Mutations in a nanobody designed against a MarR family regulator

The target is the MarR family transcriptional regulator for hemolysin from Fournierella massiliensis.

Target sequence: MELVNGLRVITRFYDTQRRAVCRRLGISQMEFDILVFLHNNPGRDTARDIVALRGLPKSNVSQAVEVLMGKGMLARRQDAEDRRRVHLSLTEEADRLMPELLAAQQTFWEQAFRDFSAEDAACFAALYGRIVNNLAGKGENRNE

Starting nanobody, numbered sequentially along the chain: EVQLVESGGGLVQAGGSLRLSCVASGIDLSKYSFAWYRQPPGNERDWVATIYKSESVYADSVKGRFTVSRDNAKNTLYLQMNSLEPEDTATYYCWDNNFLIWGQGTLVTVSS

Structure prediction before any mutation:
């Protein structure tokens, strides 16, 4: 199977899973993505990080962040050393929704890795990591 | 290495109760979300419950009867199952999607 076509299958299935949960909870798919991203990527907590890692338009991310802040699900904190850098954090209100968001993501991964042994899952993670390293570019020694 | 070990399964009569345990090693239970799944005989694995911090969510079929909890000091996840029904018969698994691992499962059999 060609790698790009396989990624489309994976992405399409994940989109379908998210759509149902988002409709039930009254949040957009962008809002879902931001909340789950912040949970899954400790230390990657700026709008810039979300844009870079999700490949999404900066204006759409900024707009969704403002909506989530208006809903009380995100809080902002100015960076101690760079006042132009703003960090985002999940609030208690976001934590109340998080189990339901995570359940959708967990079910997706369970279906994707169904019948995988622990050995096969570890092998996949290692090989996938090598692909990510190659694509993240030269100088994988990032300042994080 | 990350490992999850389920235990506490067994044979129980309908209406009874059982508490399952999932002992985690190589991963800090307090920092991640975990889920219980079950696989009835001859059927696909179904989601049961998810816990994150002090929050939890349950499948409709177990709401009000099952409670998930954890003991961070023992790095152990629990599933308290009350008012058990024959339909709850399954092998129960704990799961962590951050490391893509399953436990070996523990069998619960509910007799009528």
């Amino acid at each position: 199977m060609e790698l790009v076509n396989g990624l489309r299958v994976i992405t399409r299935f994940y989109d379908t899973q998210r759509r149902a949960v988002c409709r039930r909870l009254g949040i957009s798919q962008m809002e879902f993505d931001i909340l789950v991203f912040l949970h899954n990527n400790p230390g990657r907590d700026t709008a810039r990080d979300i844009v870079a890692l999700r490949g999404l338009p900066k204006s759409n991310v900024s707009q969704a962040v403002e909506v989530l802040m208006g809903k009380g699900m995100l809080a902002r904190r100015q960076d101690a050393e760079d006042r132009r850098r703003v960090h985002l954090s999940l609030t208690e209100e976001a934590d109340r929704l998080m189990p339901e968001l995570l359940a959708a993501q967990q079910t997706f991964w369970e279906q994707a890795f169904r019948d995988f042994s622990a050995e096969d899952a570890a092998c996949f993670a290692a090989l996938y990591g090598r692909i990510v390293n190659n694509l993240a570019g030269k100088g994988e020694n990032r300042n994080e | 290495e990350v490992q999850l070990v389920e235990s506490g399964g067994g044979l129980v009569q309908a209406g009874g109760s059982l508490r399952l345990s999932c002992v985690a090693s190589g991963i800090d239970l307090s920092k991640y979300s975990f889920a219980w799944y079950r696989q009835p005989p001859g059927n696909e694995r179904d989601w049961v419950a998810t816990i994150y911090k002090s929050e939890s969510v349950y499948a409709d079929s177990v709401k009000g009867r099952f409670t998930v909890s954890r003991d961070n000091a023992k790095n152990t996840l629990y599933l308290q199952m009350n008012s058990l029904e024959p339909e709850d018969t399954a092998t129960y698994y704990c799961w962590d999607n951050n490391f893509l691992i399953w436990g070996q499962g523990t069998l619960v059999t509910v007799s009528s």

All structures and binding effects described here, however plausible, are computed rather than measured.

The first candidate, Ala35→Met in the nanobody's CDR1, is predicted to impair binding. Ala35 only grazes the target's Gln106, and with methionine the nanobody cannot be placed reliably, perhaps because the longer side chain lacks room. The starting design is kept.

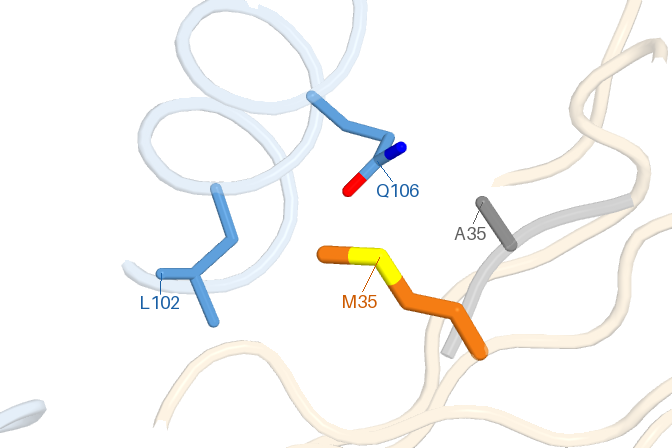
Ala35→Met beside the target's Leu102 and Gln106, with the old side chain gray, the new one orange and target residues blue. These views use one predicted model apiece and draw its polar contacts as dashes; the text follows the consensus of the predictions, so the two can differ.

With Glu55→Tyr in CDR2, the modelled interaction gets stronger. Glutamate lies against the target's Arg96 and Pro99. Tyrosine keeps both contacts, also rests on the target's Asp95 and hydrogen-bonds to its Glu92. A neutral ring probably suits this helical surface because it covers more of it without bringing a negative charge near these carboxylates. The mutation is carried forward.

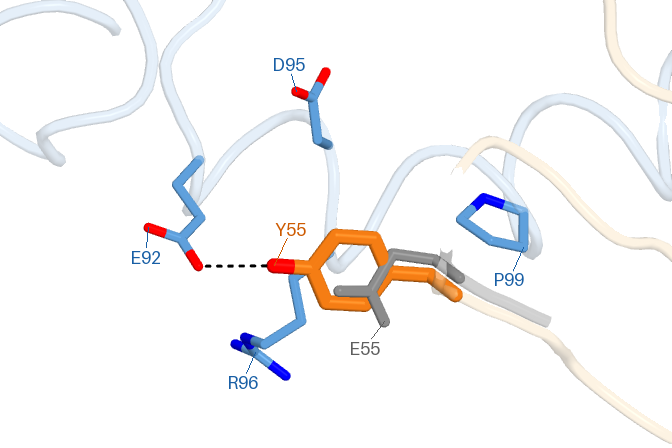
Glu55→Tyr with the target's Glu92, Asp95, Arg96 and Pro99.

Adding Ser54→Lys + Val57→Ala + Asn97→Tyr is predicted to boost binding. In CDR2, Lys54 forms a salt bridge to the target's Glu92 where serine had no lasting contact, and Ala57 touches the target's Pro99 and Glu100 as valine did. In CDR3, Tyr97 lies against the target's Leu102 and Gln106, whereas asparagine met Gln106 and Trp109. Elsewhere, the nanobody's Ser33 gains a hydrogen bond to target His39 and its Arg45 a salt bridge to target Glu110, while its Tyr37 and Thr50 lose hydrogen bonds to target Gln106. No single mutation can be credited, and all three join the best design so far.

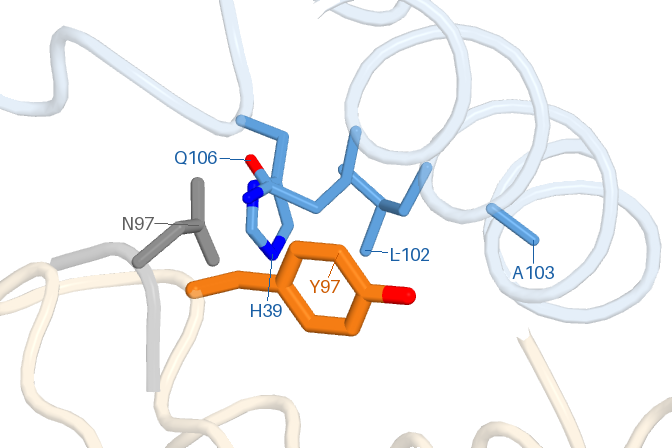
Asn97→Tyr near the target's His39, Leu102, Ala103 and Gln106, with the previous nanobody overlaid on the new pose.

Thr50→Arg in CDR2 is predicted to be very harmful. Threonine sits against the target's Pro99, whereas arginine hydrogen-bonds to its Gln106 and the pose shifts. CDR1 picks up contacts with the target's Asn40 and Pro42, but framework contacts are lost, including the salt bridge from nanobody Glu44 to target Arg114. The long side chain seems to fit only by displacing the nanobody, and Thr50 stays.

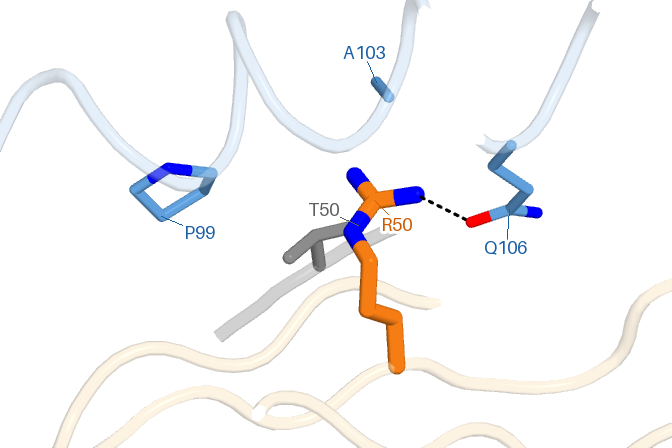
Thr50→Arg with the target's Pro99, Ala103 and Gln106.

The modelled interaction gets much weaker with Tyr52→Leu + Tyr55→Arg + Tyr97→Arg. In the best design so far, Tyr52 of CDR2 nestles among the target's His39, Asp95, Met98 and Pro99 and hydrogen-bonds to Asp95, while the other two tyrosines cover adjoining helical surface. This candidate has no dependable pose and is dropped. Losing the rings together is a likely cause, though their effects cannot be separated.

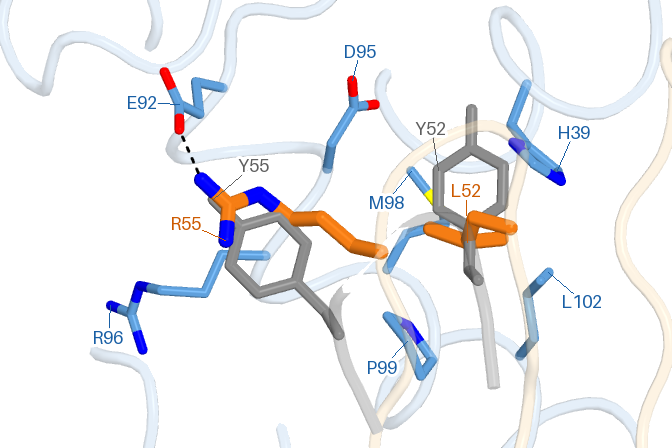
Tyr52→Leu and Tyr55→Arg with target residues including His39, Glu92, Asp95 and Pro99.

Thr50→Gln + Tyr55→Gln + Ser56→Gly, all in CDR2, is predicted to diminish binding sharply. Each original residue touches the target's Pro99, Ser56 only lightly, and the new contacts are unknown because the pose is uncertain. Loss of the Tyr55 ring or a more flexible loop might contribute. None of the mutations is kept.

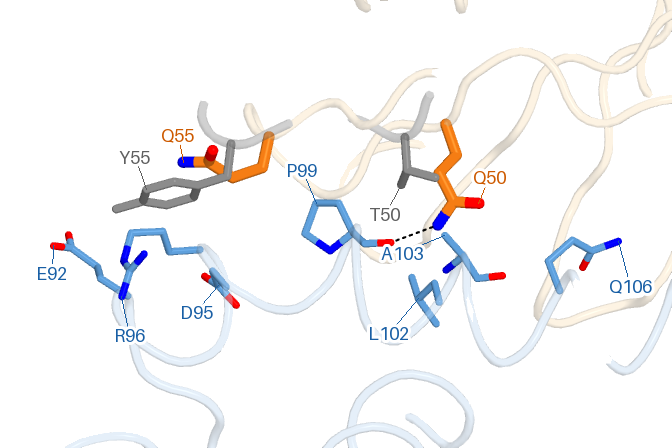
Tyr55→Gln and Thr50→Gln with target residues including Glu92, Arg96, Pro99 and Gln106.

For Ser33→Asn + Thr50→Ala + Tyr52→Ser, the prediction is greatly impaired binding. The mutations replace the CDR1 serine that hydrogen-bonds to the target's His39 and shrink two side chains that meet its Pro99. No trustworthy pose emerges, possibly because this part of the interface is left poorly filled, and the candidate is set aside.

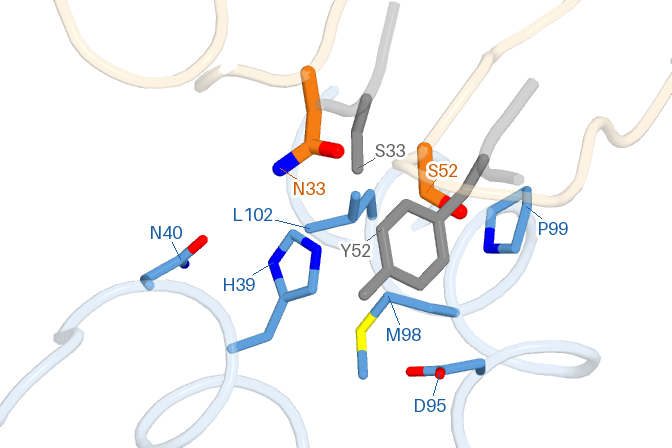
Tyr52→Ser and Ser33→Asn with target residues including His39, Asp95, Met98 and Pro99.

Ser56→Ala is predicted to be harmless, with no clear gain. Either side chain merely brushes the target's Pro99, which suggests that the hydroxyl contributes little. The best design so far keeps its serine.

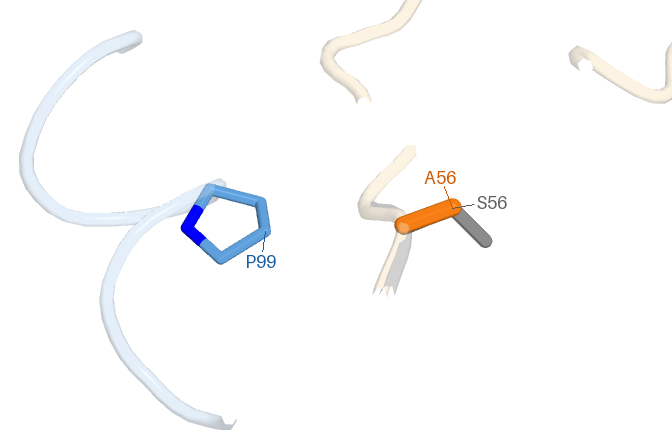
Ser56→Ala beside the target's Pro99.

With Tyr97→Phe, the modelled interaction gets weaker. Both rings rest on the target's Leu102 and Gln106, so the contacts do not explain why removing the hydroxyl matters. Tyr97 is retained.

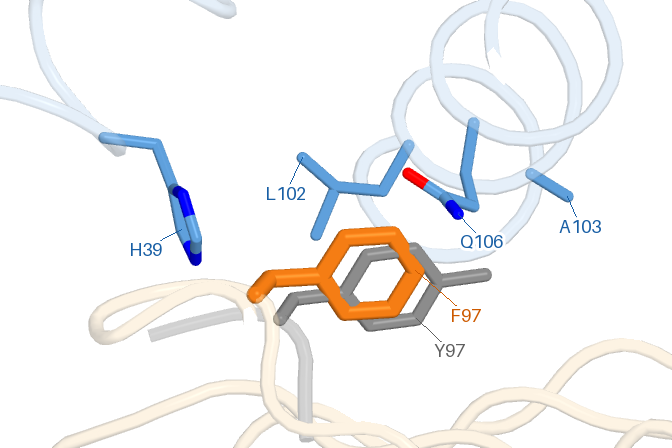
Tyr97→Phe with the target's His39, Leu102, Ala103 and Gln106.

Tyr52→Phe + Tyr55→Asp + Tyr97→Glu is predicted to impair binding severely. Phe52 still meets the target's His39 and Met98 but has no hydroxyl to offer its Asp95. Asp55 keeps the target's Arg96 and Pro99 while losing Glu92 and Asp95, and Glu97 keeps target Gln106 while losing Leu102. The nanobody's Ser33 also switches its hydrogen bond from target His39 to Gln106. Reduced packing and added negative charge near an acidic patch may both count against this candidate, which is discarded.

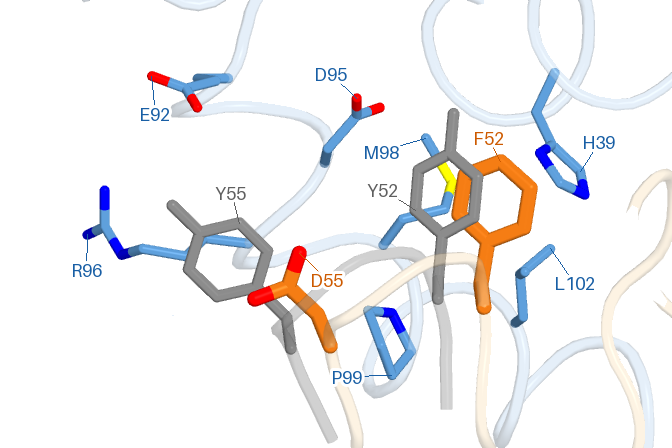
Tyr52→Phe and Tyr55→Asp with target residues including His39, Glu92, Asp95 and Met98.

Ser33→Ile + Thr50→Gly + Asn98→Met makes the modelled interaction far weaker. Isoleucine cannot reproduce serine's side-chain hydrogen bond to the target's His39, a residue that Asn98 of CDR3 only skims, and glycine has no side chain to set against target Pro99. Without a reliable pose or separate tests, the cause remains open. The best design so far is unchanged.

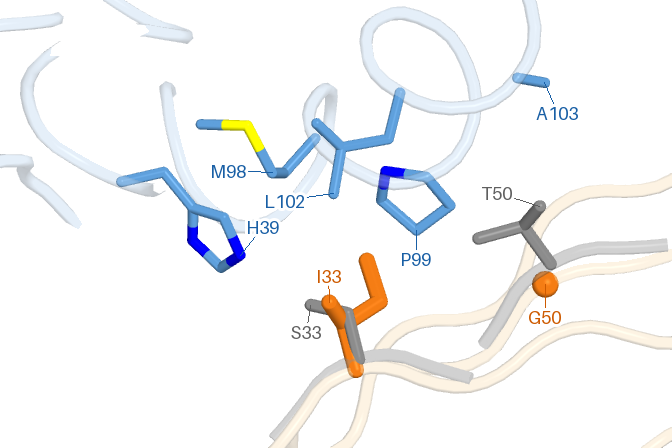
Ser33→Ile and Thr50→Gly with target residues including His39, Pro99 and Leu102.

On its own, Tyr52→Arg is predicted to be highly harmful. The ring that sat among the target's His39, Asp95, Met98 and Pro99 is gone, and the nanobody no longer takes up a well-defined position. Although arginine could in principle pair with target Asp95, a flexible charged chain appears to be a poor substitute at this partly nonpolar site. Tyr52 stays.

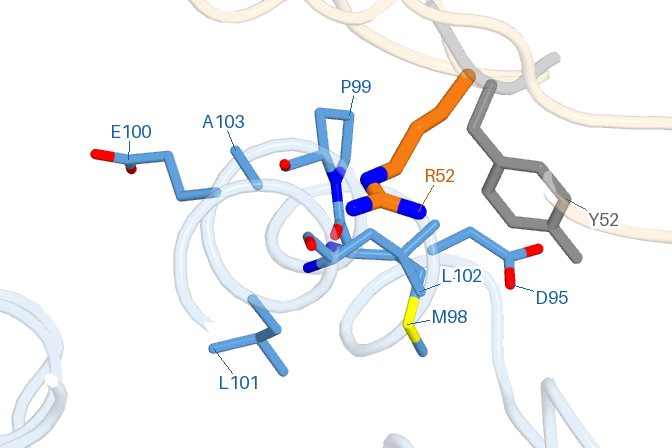
Tyr52→Arg, overlaid on the earlier design's pose, with target residues including Asp95, Met98, Pro99 and Leu102.

Tyr32→His in CDR1 is predicted to improve binding. Neither residue makes a persistent contact with the target, so the contacts offer no explanation and the effect may be indirect. This candidate becomes the best design so far.

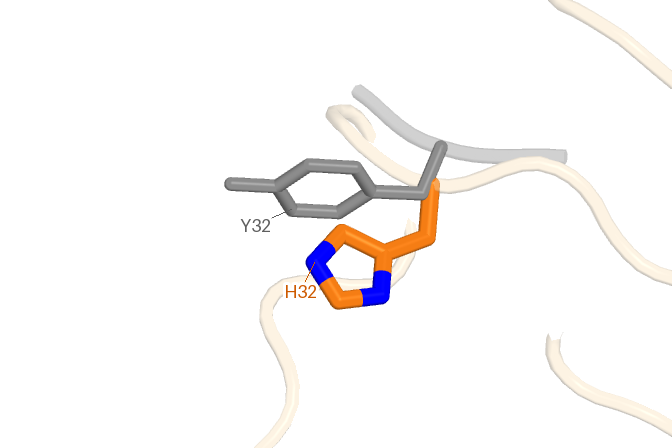
Tyr32→His, with no target residue near enough to be drawn.

Ala57→Phe is predicted to diminish binding. Alanine touches the target's Pro99, and phenylalanine reaches its Glu100 as well. However, the nanobody loses hydrogen bonds from Tyr52 to target Asp95 and from Tyr37 to the backbone of target Thr107, along with the packing of Arg45 against target Glu110. The bulky ring may unsettle the wider fit, and Ala57 is kept.

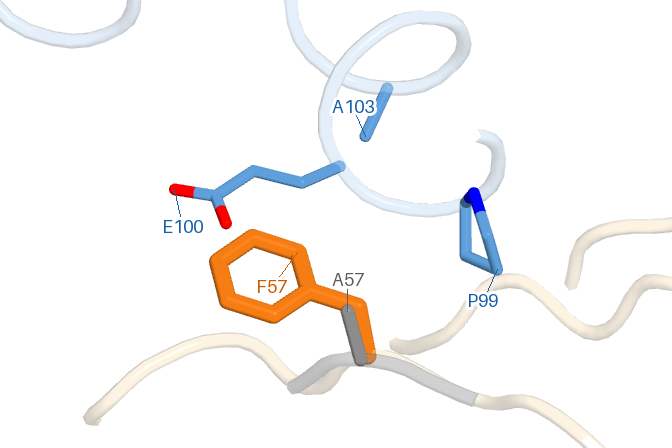
Ala57→Phe with the target's Pro99, Glu100 and Ala103.

The modelled interaction gets weaker with Tyr52→Thr. Threonine retains contact with the target's Met98 and Pro99 but not its His39 or Asp95. The nanobody's Ser33 loses its hydrogen bond to target His39, and its Lys53 a salt bridge to target Asp95. New links from nanobody Lys54 to target Asp95 and from nanobody Tyr55 to target Arg96 apparently fall short of compensating, and the mutation is not adopted.

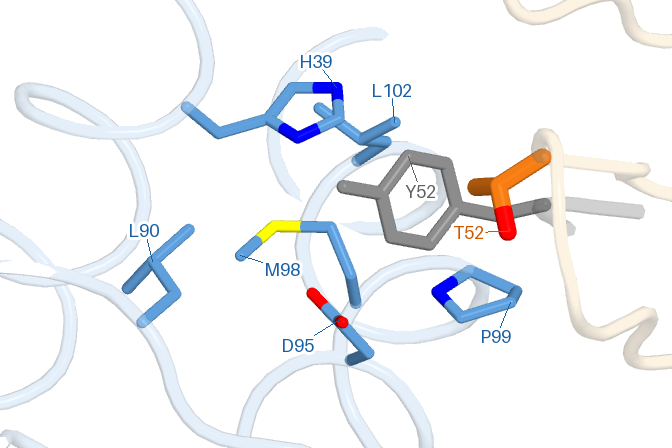
Tyr52→Thr with target residues including His39, Asp95, Met98 and Pro99.

The best design overall carries Tyr32→His + Ser54→Lys + Glu55→Tyr + Val57→Ala + Asn97→Tyr. Together these mutations are predicted to improve binding greatly over the start, and the interface is modelled with confidence.

Final sequence: EVQLVESGGGLVQAGGSLRLSCVASGIDLSKHSFAWYRQPPGNERDWVATIYKKYSAYADSVKGRFTVSRDNAKNTLYLQMNSLEPEDTATYYCWDYNFLIWGQGTLVTVSS

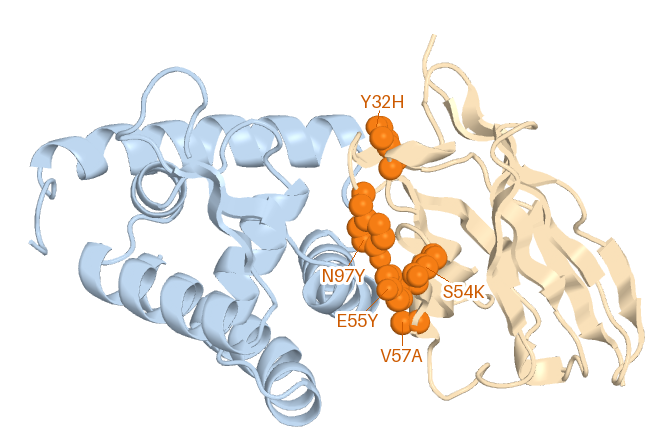
The whole final complex, with the target pale blue, the nanobody pale orange and side chains that differ from the start as orange spheres.

Against this target, the predictions favor tyrosines at nanobody positions 52, 55 and 97, with their rings spread over the target's helical surface from Glu92 to Gln106. In the favored model, the target's acidic Asp95 and Glu92 accept hydrogen bonds from the nanobody's Tyr52 and Tyr55 and form salt bridges with its Lys53 and Lys54. Compact side chains appear to suit nanobody positions 33, 50 and 57, with serine bonding to target His39 and threonine and alanine resting on target Pro99. Histidine is preferred to tyrosine at position 32 for reasons that are unclear. The framework's Tyr37, Glu44, Arg45, Trp47 and Trp102, with Trp95 of CDR3, extend the interface along the target from Ala103 to Arg114, although none is varied here. The predictions argue against replacing the three tyrosines, placing an acidic residue at position 55, or introducing bulky side chains at positions 35, 50 and 57.